# Reading side-chain substitutions at a nanobody–STAS domain interface

The starting design was a nanobody (VHH) modelled against a STAS domain-containing protein from Cyanobacteriota.

Target sequence: MEVKTNDYRVWYDPETATVNFQGLIRESQIADYKPLEELLEAIIAQKPPVIAMNLQELEFLNSSGMTILSRFVIGVRNKKIIQLVVRASKKIAWQNKSLANWQRLMPGITLQYE

Starting nanobody: EVQLVESGGGLVQPGGSLRLSCAASGFTFSDSVNAWYRQAPGKGRELVAGILLDGNPNYADSVKGRFTISRDNAKNTLYLQMNSLRPEDTAVYYCAAYPVSTPGVPGRFHWGQGTLVTVSS

Predicted complex (target, then binder):
Amino acid sequence: MEVKTNDYRVWYDPETATVNFQGLIRESQIADYKPLEELLEAIIAQKPPVIAMNLQELEFLNSSGMTILSRFVIGVRNKKIIQLVVRASKKIAWQNKSLANWQRLMPGITLQYE
Amino acid sequence: EVQLVESGGGLVQPGGSLRLSCAASGFTFSDSVNAWYRQAPGKGRELVAGILLDGNPNYADSVKGRFTISRDNAKNTLYLQMNSLRPEDTAVYYCAAYPVSTPGVPGRFHWGQGTLVTVSS
Repeated sequence: MEVKTNDYRVWYDPETATVNFQGLIRESQIADYKPLEELLEAIIAQKPPVIAMNLQELEFLNSSGMTILSRFVIGVRNKKIIQLVVRASKKIAWQNKSLANWQRLMPGITLQYE
Repeated sequence: EVQLVESGGGLVQPGGSLRLSCAASGFTFSDSVNAWYRQAPGKGRELVAGILLDGNPNYADSVKGRFTISRDNAKNTLYLQMNSLRPEDTAVYYCAAYPVSTPGVPGRFHWGQGTLVTVSS
């Protein structure tokens, strides 16, 4: 399960229950995010007891990308049976405010800075 | 090293009960997401029951009201009480854990070797 473009890569490792985000998520049109939406929806549909979001190499996320990831967080929350773990970086500026917003959306998030 | 050891499987008649146990070493169940899975012959593994970090249990629809997951933190042991067993519950049952906040333990699923439950007349 993978989406790869010239700017970014997102892939899912079921052994670690980790969706990894790498690079610059900056598509200008919401329709260009369809493959990413489908990957994230497929992960939720498997109903794993844990999903880890690895954001440590996600250098940039535009407003449309933020919408897509926030919909993912909401989708995980709505299943009520999935523990969400977010692995973040204090070095990457967009993450501080966005993680606070996600914690309000889903208070049960386990946040890890590494 | 992380180890999970299941016990308590066996042969039981329909309508009977069994209690499965899973002893853990190398991490604590209270710092992990805990689950029981099962795998019937020729089928994939399916989630039976889980406990998230907040301690709340959850269950597959097929077992709700019949199975109870629980945890004894003092013994570092996960349990599955299975009541009103049916032939379709026949499977190898696996204990699984995902340590979240244990230093030096990777964030991944760890599995036991499984214990066989057979429900047959």

No experiment stands behind the structures or binding outcomes described here; all are computed predictions. Numbering is sequential along each chain and follows no antibody scheme.

The nanobody sat across several target strands and their adjoining loops. Its CDR1 residue Val33 rested on target Pro49, Val50 and Gln83, and framework Tyr37 also met Pro49. In CDR2, Leu52 and Asn58 lay against target Ile81, and Leu53 against Gln83. From CDR3, Tyr98 reached target Thr16, Ala17, Val50 and Arg87, while Val100 engaged Val85, Thr110 and Gln112. Binder Arg108 and Phe109 added contacts around target Glu15, Thr16, Pro49 and Val50.

Each step made one substitution in the incumbent, the best design up to that point, and was judged against it.

## 1. p.Leu53Thr

The binder bearing p.Leu53Thr was predicted to perform like the incumbent. In CDR2, leucine had leaned on target Gln83 and hydrogen-bonded to it through the backbone. Threonine offered a hydrogen bond without the packing, and binder Phe109 lost touch with target Val50. Leucine's bulk seemed dispensable, but without a gain Leu53 stayed.

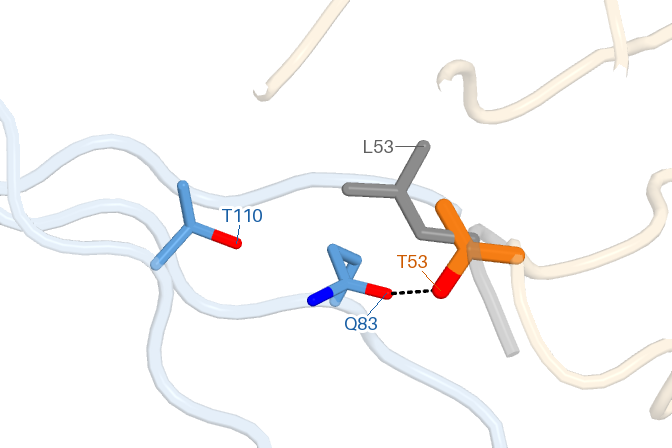
The p.Leu53Thr site, with the old side chain in gray, the new one in orange, and target Gln83 and Thr110 in blue. In every panel, a dashed line is a polar contact in that particular model; only those that persist from model to model count as bonds in the text.

## 2. p.Arg108Tyr

Judged against the incumbent, the p.Arg108Tyr variant's predicted hold on the target was looser. Either side chain at this CDR3 position rested on target Thr16. Elsewhere, binder Leu53 gained contact with target Thr110, but binder Val100 left Val85 and Thr110, and binder Tyr98 lost its hydrogen bond to Arg87. A rigid ring in place of flexible, charged arginine may have unsettled the loop. Arg108 was kept.

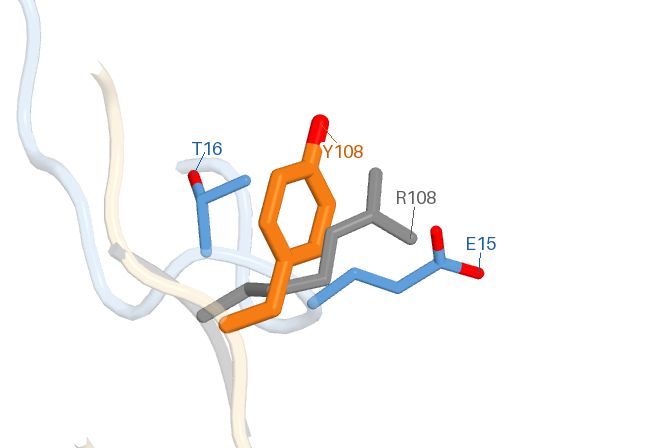
The p.Arg108Tyr substitution beside target Glu15 and Thr16.

## 3. p.Val33Ala

Given p.Val33Ala, computed binding dropped. The CDR1 valine had touched target Pro49, Val50 and Gln83, whereas the alanine variant could not be placed reliably. Valine's two extra methyl groups probably filled space against this largely nonpolar patch, and it was retained.

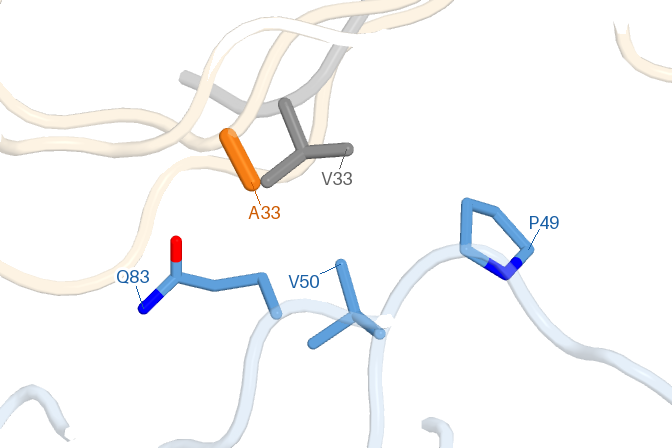
The p.Val33Ala substitution with target Pro49, Val50 and Gln83.

## 4. p.Gly107Leu

Upon p.Gly107Leu, the complex was predicted to form more readily. The CDR3 glycine had only grazed target Thr16 and Arg87, while leucine settled against Arg87 and Gln112. Binder framework Leu47 also met target Pro49, and binder Asn56 hydrogen-bonded to the Lys80 backbone.

In exchange, binder Leu53 and Tyr98 lost their hydrogen bonds to target Gln83 and Arg87, respectively, and binder Phe109 left Val50. Long polar side chains have hydrocarbon stems that leucine can cover, which plausibly helped outweigh these losses. This variant became the incumbent.

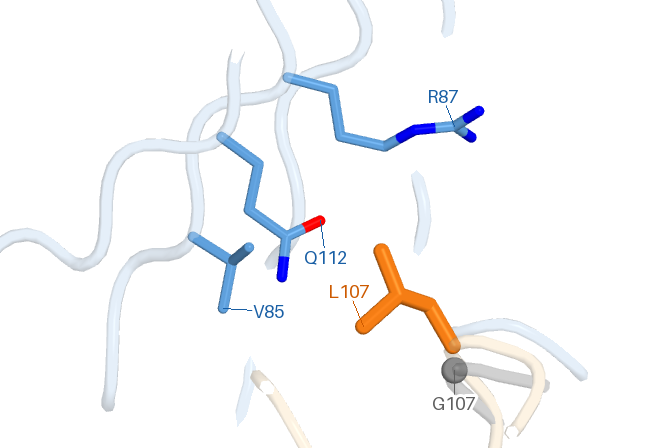
The p.Gly107Leu substitution near target Val85, Arg87 and Gln112.

## 5. p.Tyr98Trp

The predicted verdict on p.Tyr98Trp was a large setback. In CDR3, tyrosine had hydrogen-bonded to the backbone of target Thr16 while nestling against Thr16 and Val50. No dependable arrangement emerged with tryptophan, whose double ring may have fitted this site poorly. Tyr98 stayed.

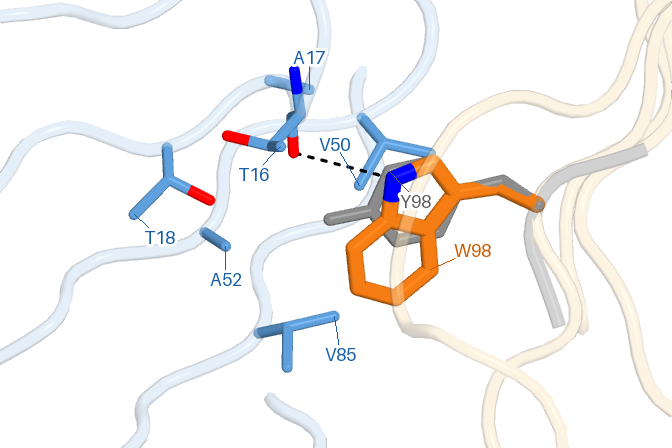
The p.Tyr98Trp substitution among target Thr16, Ala17, Thr18, Val50, Ala52 and Val85.

## 6. p.Tyr98Met

Variant p.Tyr98Met was predicted to be strongly affinity-lowering and was discarded. Its position on the target was uncertain, so no new contacts could be assigned. Methionine is nonpolar and flexible, but lacks the flat ring and hydroxyl that presumably suited target Val50 and Thr16.

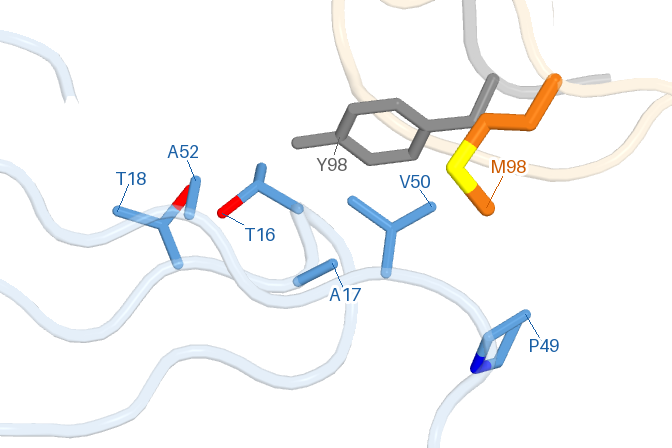
The p.Tyr98Met substitution among target Thr16, Ala17, Thr18, Pro49, Val50 and Ala52.

## 7. p.Asn58Met

The binder bearing p.Asn58Met matched the incumbent in the predictions. Like asparagine, methionine at this CDR2 position lay against target Ile81. Binder Phe109 regained target Val50, while binder Asn56 lost its bond to Lys80. A more hydrophobic neighbor for Ile81 apparently brought no net benefit, and Asn58 remained.

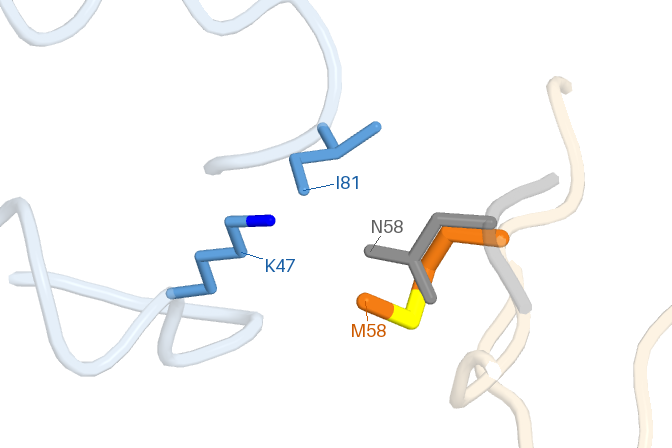
The p.Asn58Met substitution beside target Lys47 and Ile81.

## 8. p.Tyr98Arg

Compared with the incumbent, the p.Tyr98Arg variant had a far looser predicted hold and was set aside. Tyrosine's contacts with target Thr16 and Val50 gave way to an unresolved binding mode. Arginine can donate hydrogen bonds, but its charged, flexible chain was probably a poor stand-in for a neutral ring.

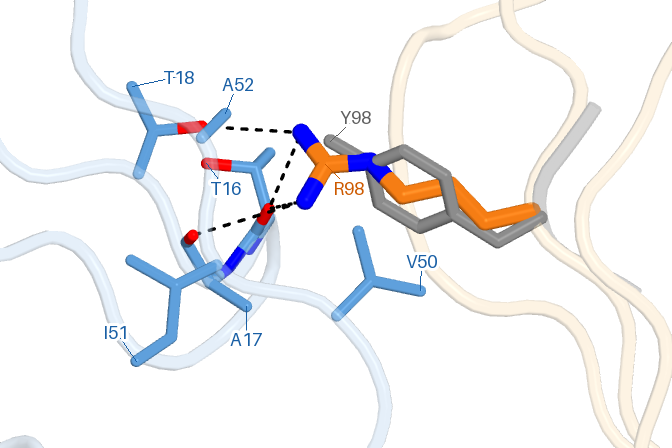
The p.Tyr98Arg substitution among target Thr16, Ala17, Thr18, Val50, Ile51 and Ala52.

## 9. p.Asn56Gln

With p.Asn56Gln, modelled binding stayed level. The CDR2 asparagine had hydrogen-bonded to the backbone of target Lys80, whereas glutamine, one methylene longer, merely brushed that residue. The bond therefore seemed to contribute little. The incumbent stood.

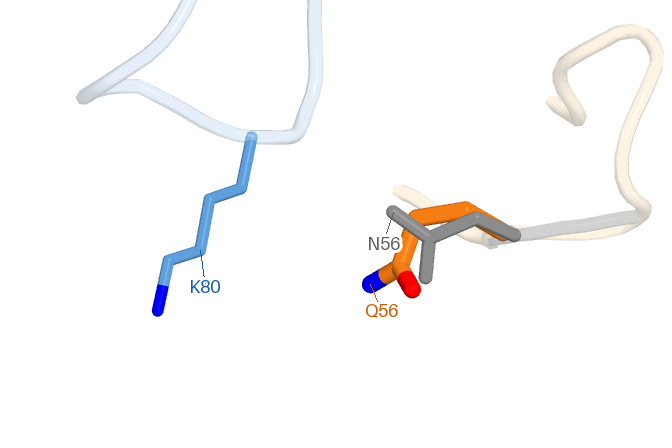
The p.Asn56Gln substitution next to target Lys80.

## 10. p.Val100Tyr

Upon p.Val100Tyr, the complex was expected to form far less readily. The CDR3 valine had fitted against target strand residues Val85 and Thr110, its backbone hydrogen-bonding to Gln112. The tyrosine variant yielded no trustworthy placement, perhaps because its ring crowded this close approach. Val100 was kept.

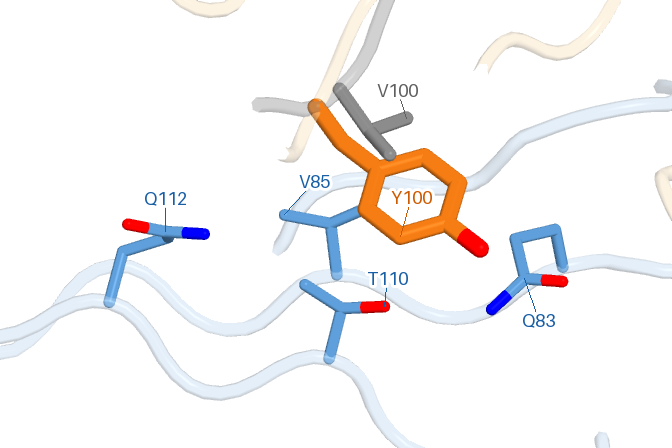
The p.Val100Tyr substitution with target Gln83, Val85, Thr110 and Gln112.

## 11. p.Phe109Trp

The predicted verdict on p.Phe109Trp was an improvement. In the incumbent, this CDR3 phenylalanine had rested on target Pro49. Tryptophan covered both Pro49 and Val50, and its backbone hydrogen-bonded to that of target Glu15, restoring contacts seen in the starting design. The broader ring likely spanned the nonpolar patch better. Trp109 was carried forward alongside Leu107.

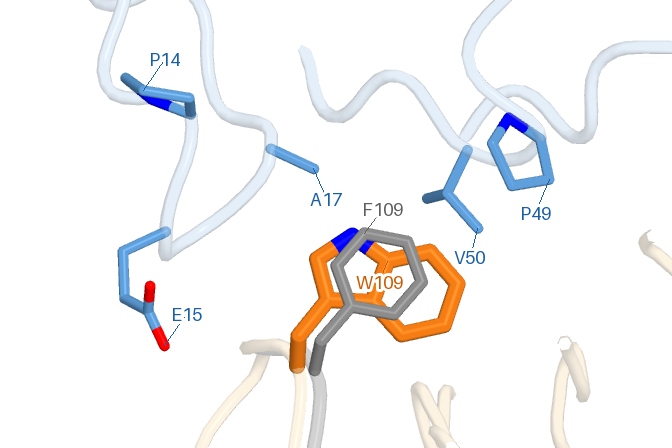
The p.Phe109Trp substitution near target Pro14, Glu15, Ala17, Pro49 and Val50.

## 12. p.Ser101Leu

Variant p.Ser101Leu was computed to be affinity-preserving. Serine in CDR3 had skimmed target Gln112, and leucine made similarly faint contact with Thr110, while binder Asn56 lost its bond to target Lys80. The added bulk seemingly found little surface to cover, so Ser101 stayed.

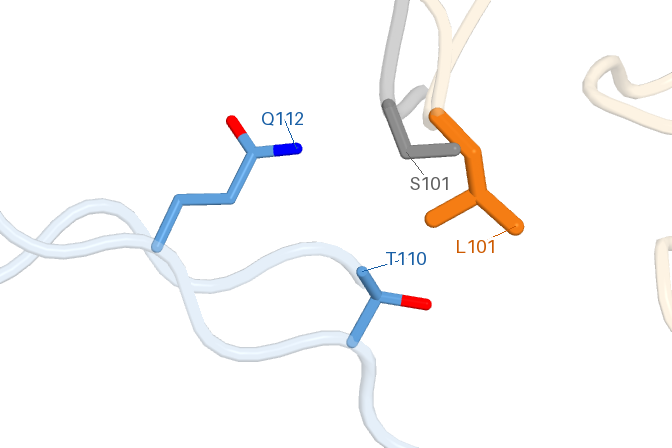
The p.Ser101Leu substitution beside target Thr110 and Gln112.

## 13. p.Leu52Asp

The binder bearing p.Leu52Asp underperformed the incumbent in the predictions. The CDR2 leucine had pressed against target Ile81 and Ile82, but aspartate gave up both and scarcely reached Lys80. Binder Asn56 also lost its hydrogen bond. Since that loss had been tolerated before, the missing hydrophobic contact was the likelier cause. Leu52 was retained.

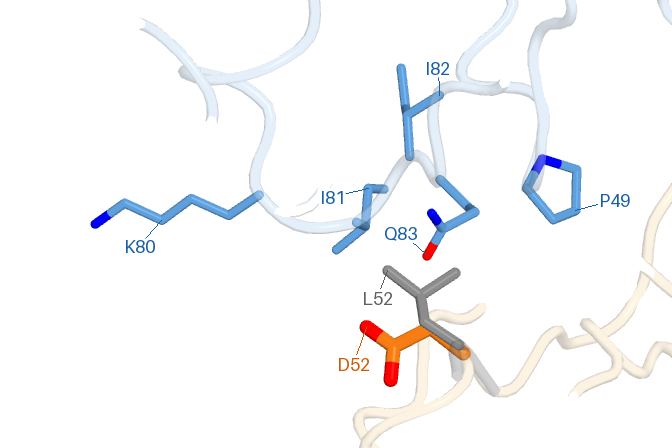
The p.Leu52Asp substitution among target Pro49, Lys80, Ile81, Ile82 and Gln83.

## 14. p.Tyr98Gly

Judged against the incumbent, the p.Tyr98Gly variant's modelled hold was far looser. Tyrosine had contacted target Thr16, Ala17 and Val50 and bonded to the Thr16 backbone. With glycine, no convincing complex emerged. Removing the side chain probably left a gap and made CDR3 more flexible, and Tyr98 remained.

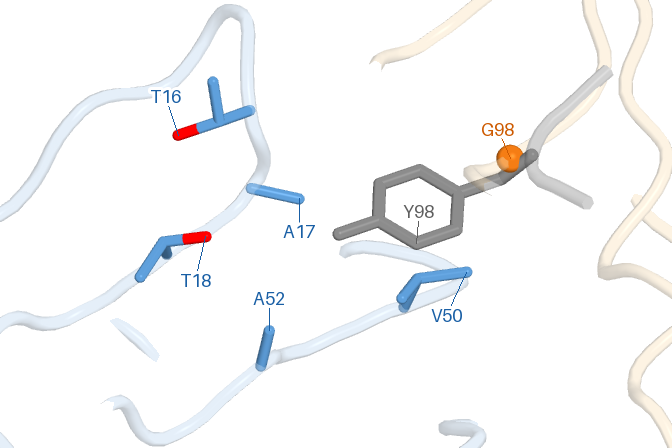
The p.Tyr98Gly variant laid onto the earlier design's pose, with target Thr16, Ala17, Thr18, Val50 and Ala52.

## 15. p.Asn58Asp

Given p.Asn58Asp, predicted binding stayed level. Aspartate, close to asparagine in shape, preserved the contact with target Ile81. Its negative charge appeared to carry little cost or benefit here, and the incumbent was unchanged.

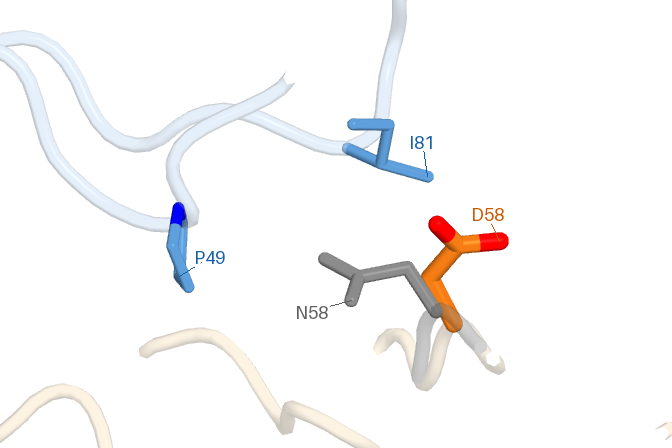
The p.Asn58Asp substitution beside target Pro49 and Ile81.

## 16. p.Asn58Arg

Upon p.Asn58Arg, the complex was predicted to form more readily. Arginine kept asparagine's contact with target Ile81 and added hydrogen bonds to the backbones of Lys47 and Ile81, although binder Val33 slipped off target Pro49. Methionine and aspartate had made little difference, suggesting that bridging these target loops took both reach and hydrogen-bond donors. Arg58 was adopted.

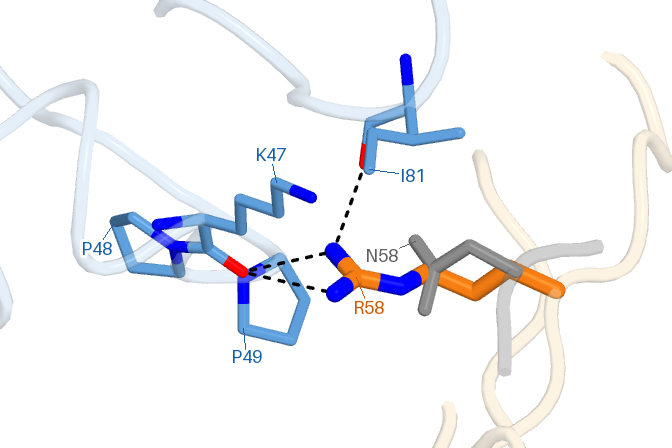
The p.Asn58Arg substitution with target Lys47, Pro48, Pro49 and Ile81.

## The resulting design

The best design combined p.Asn58Arg, p.Gly107Leu and p.Phe109Trp. Its predicted binding ranked far above that of the start, and its interface was modelled with confidence.

Final nanobody: EVQLVESGGGLVQPGGSLRLSCAASGFTFSDSVNAWYRQAPGKGRELVAGILLDGNPRYADSVKGRFTISRDNAKNTLYLQMNSLRPEDTAVYYCAAYPVSTPGVPLRWHWGQGTLVTVSS

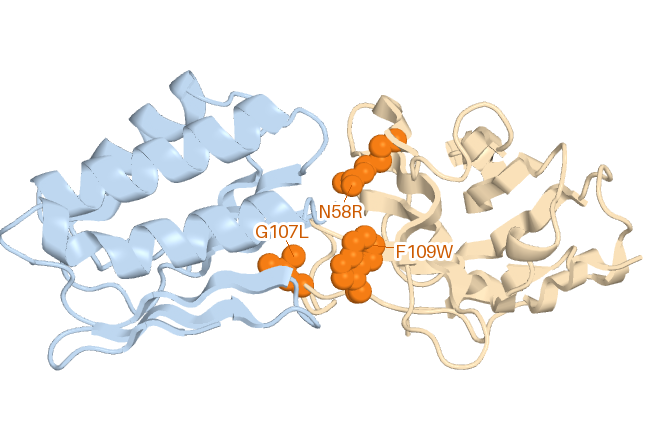
The whole final complex, with the target in pale blue, the binder in pale orange, and side chains that differ from the start as orange spheres.

## What this target wanted from a binder

The predictions favored well-fitted nonpolar contacts: binder Val33 and a broad aromatic at 109 over the target's Pro49–Val50 patch, binder Leu52 against Ile81 and Ile82, and binder Leu107 along Arg87 and Gln112. Binder Tyr98 appeared central, pairing ring packing with a bond to the target Thr16 backbone, and compact Val100 suited target Val85 and Thr110.

Arginine was favored at binder position 58, where it reached the target backbone, and at 108, where it formed a salt bridge with target Glu15 in the final model. Binder positions 53, 56 and 101 each tolerated the one alternative tried.

The predictions argued most strongly against replacing Tyr98 or putting a bulky ring at 100. They also disfavored shrinking Val33, placing an acidic side chain at 52 and exchanging Arg108 for tyrosine.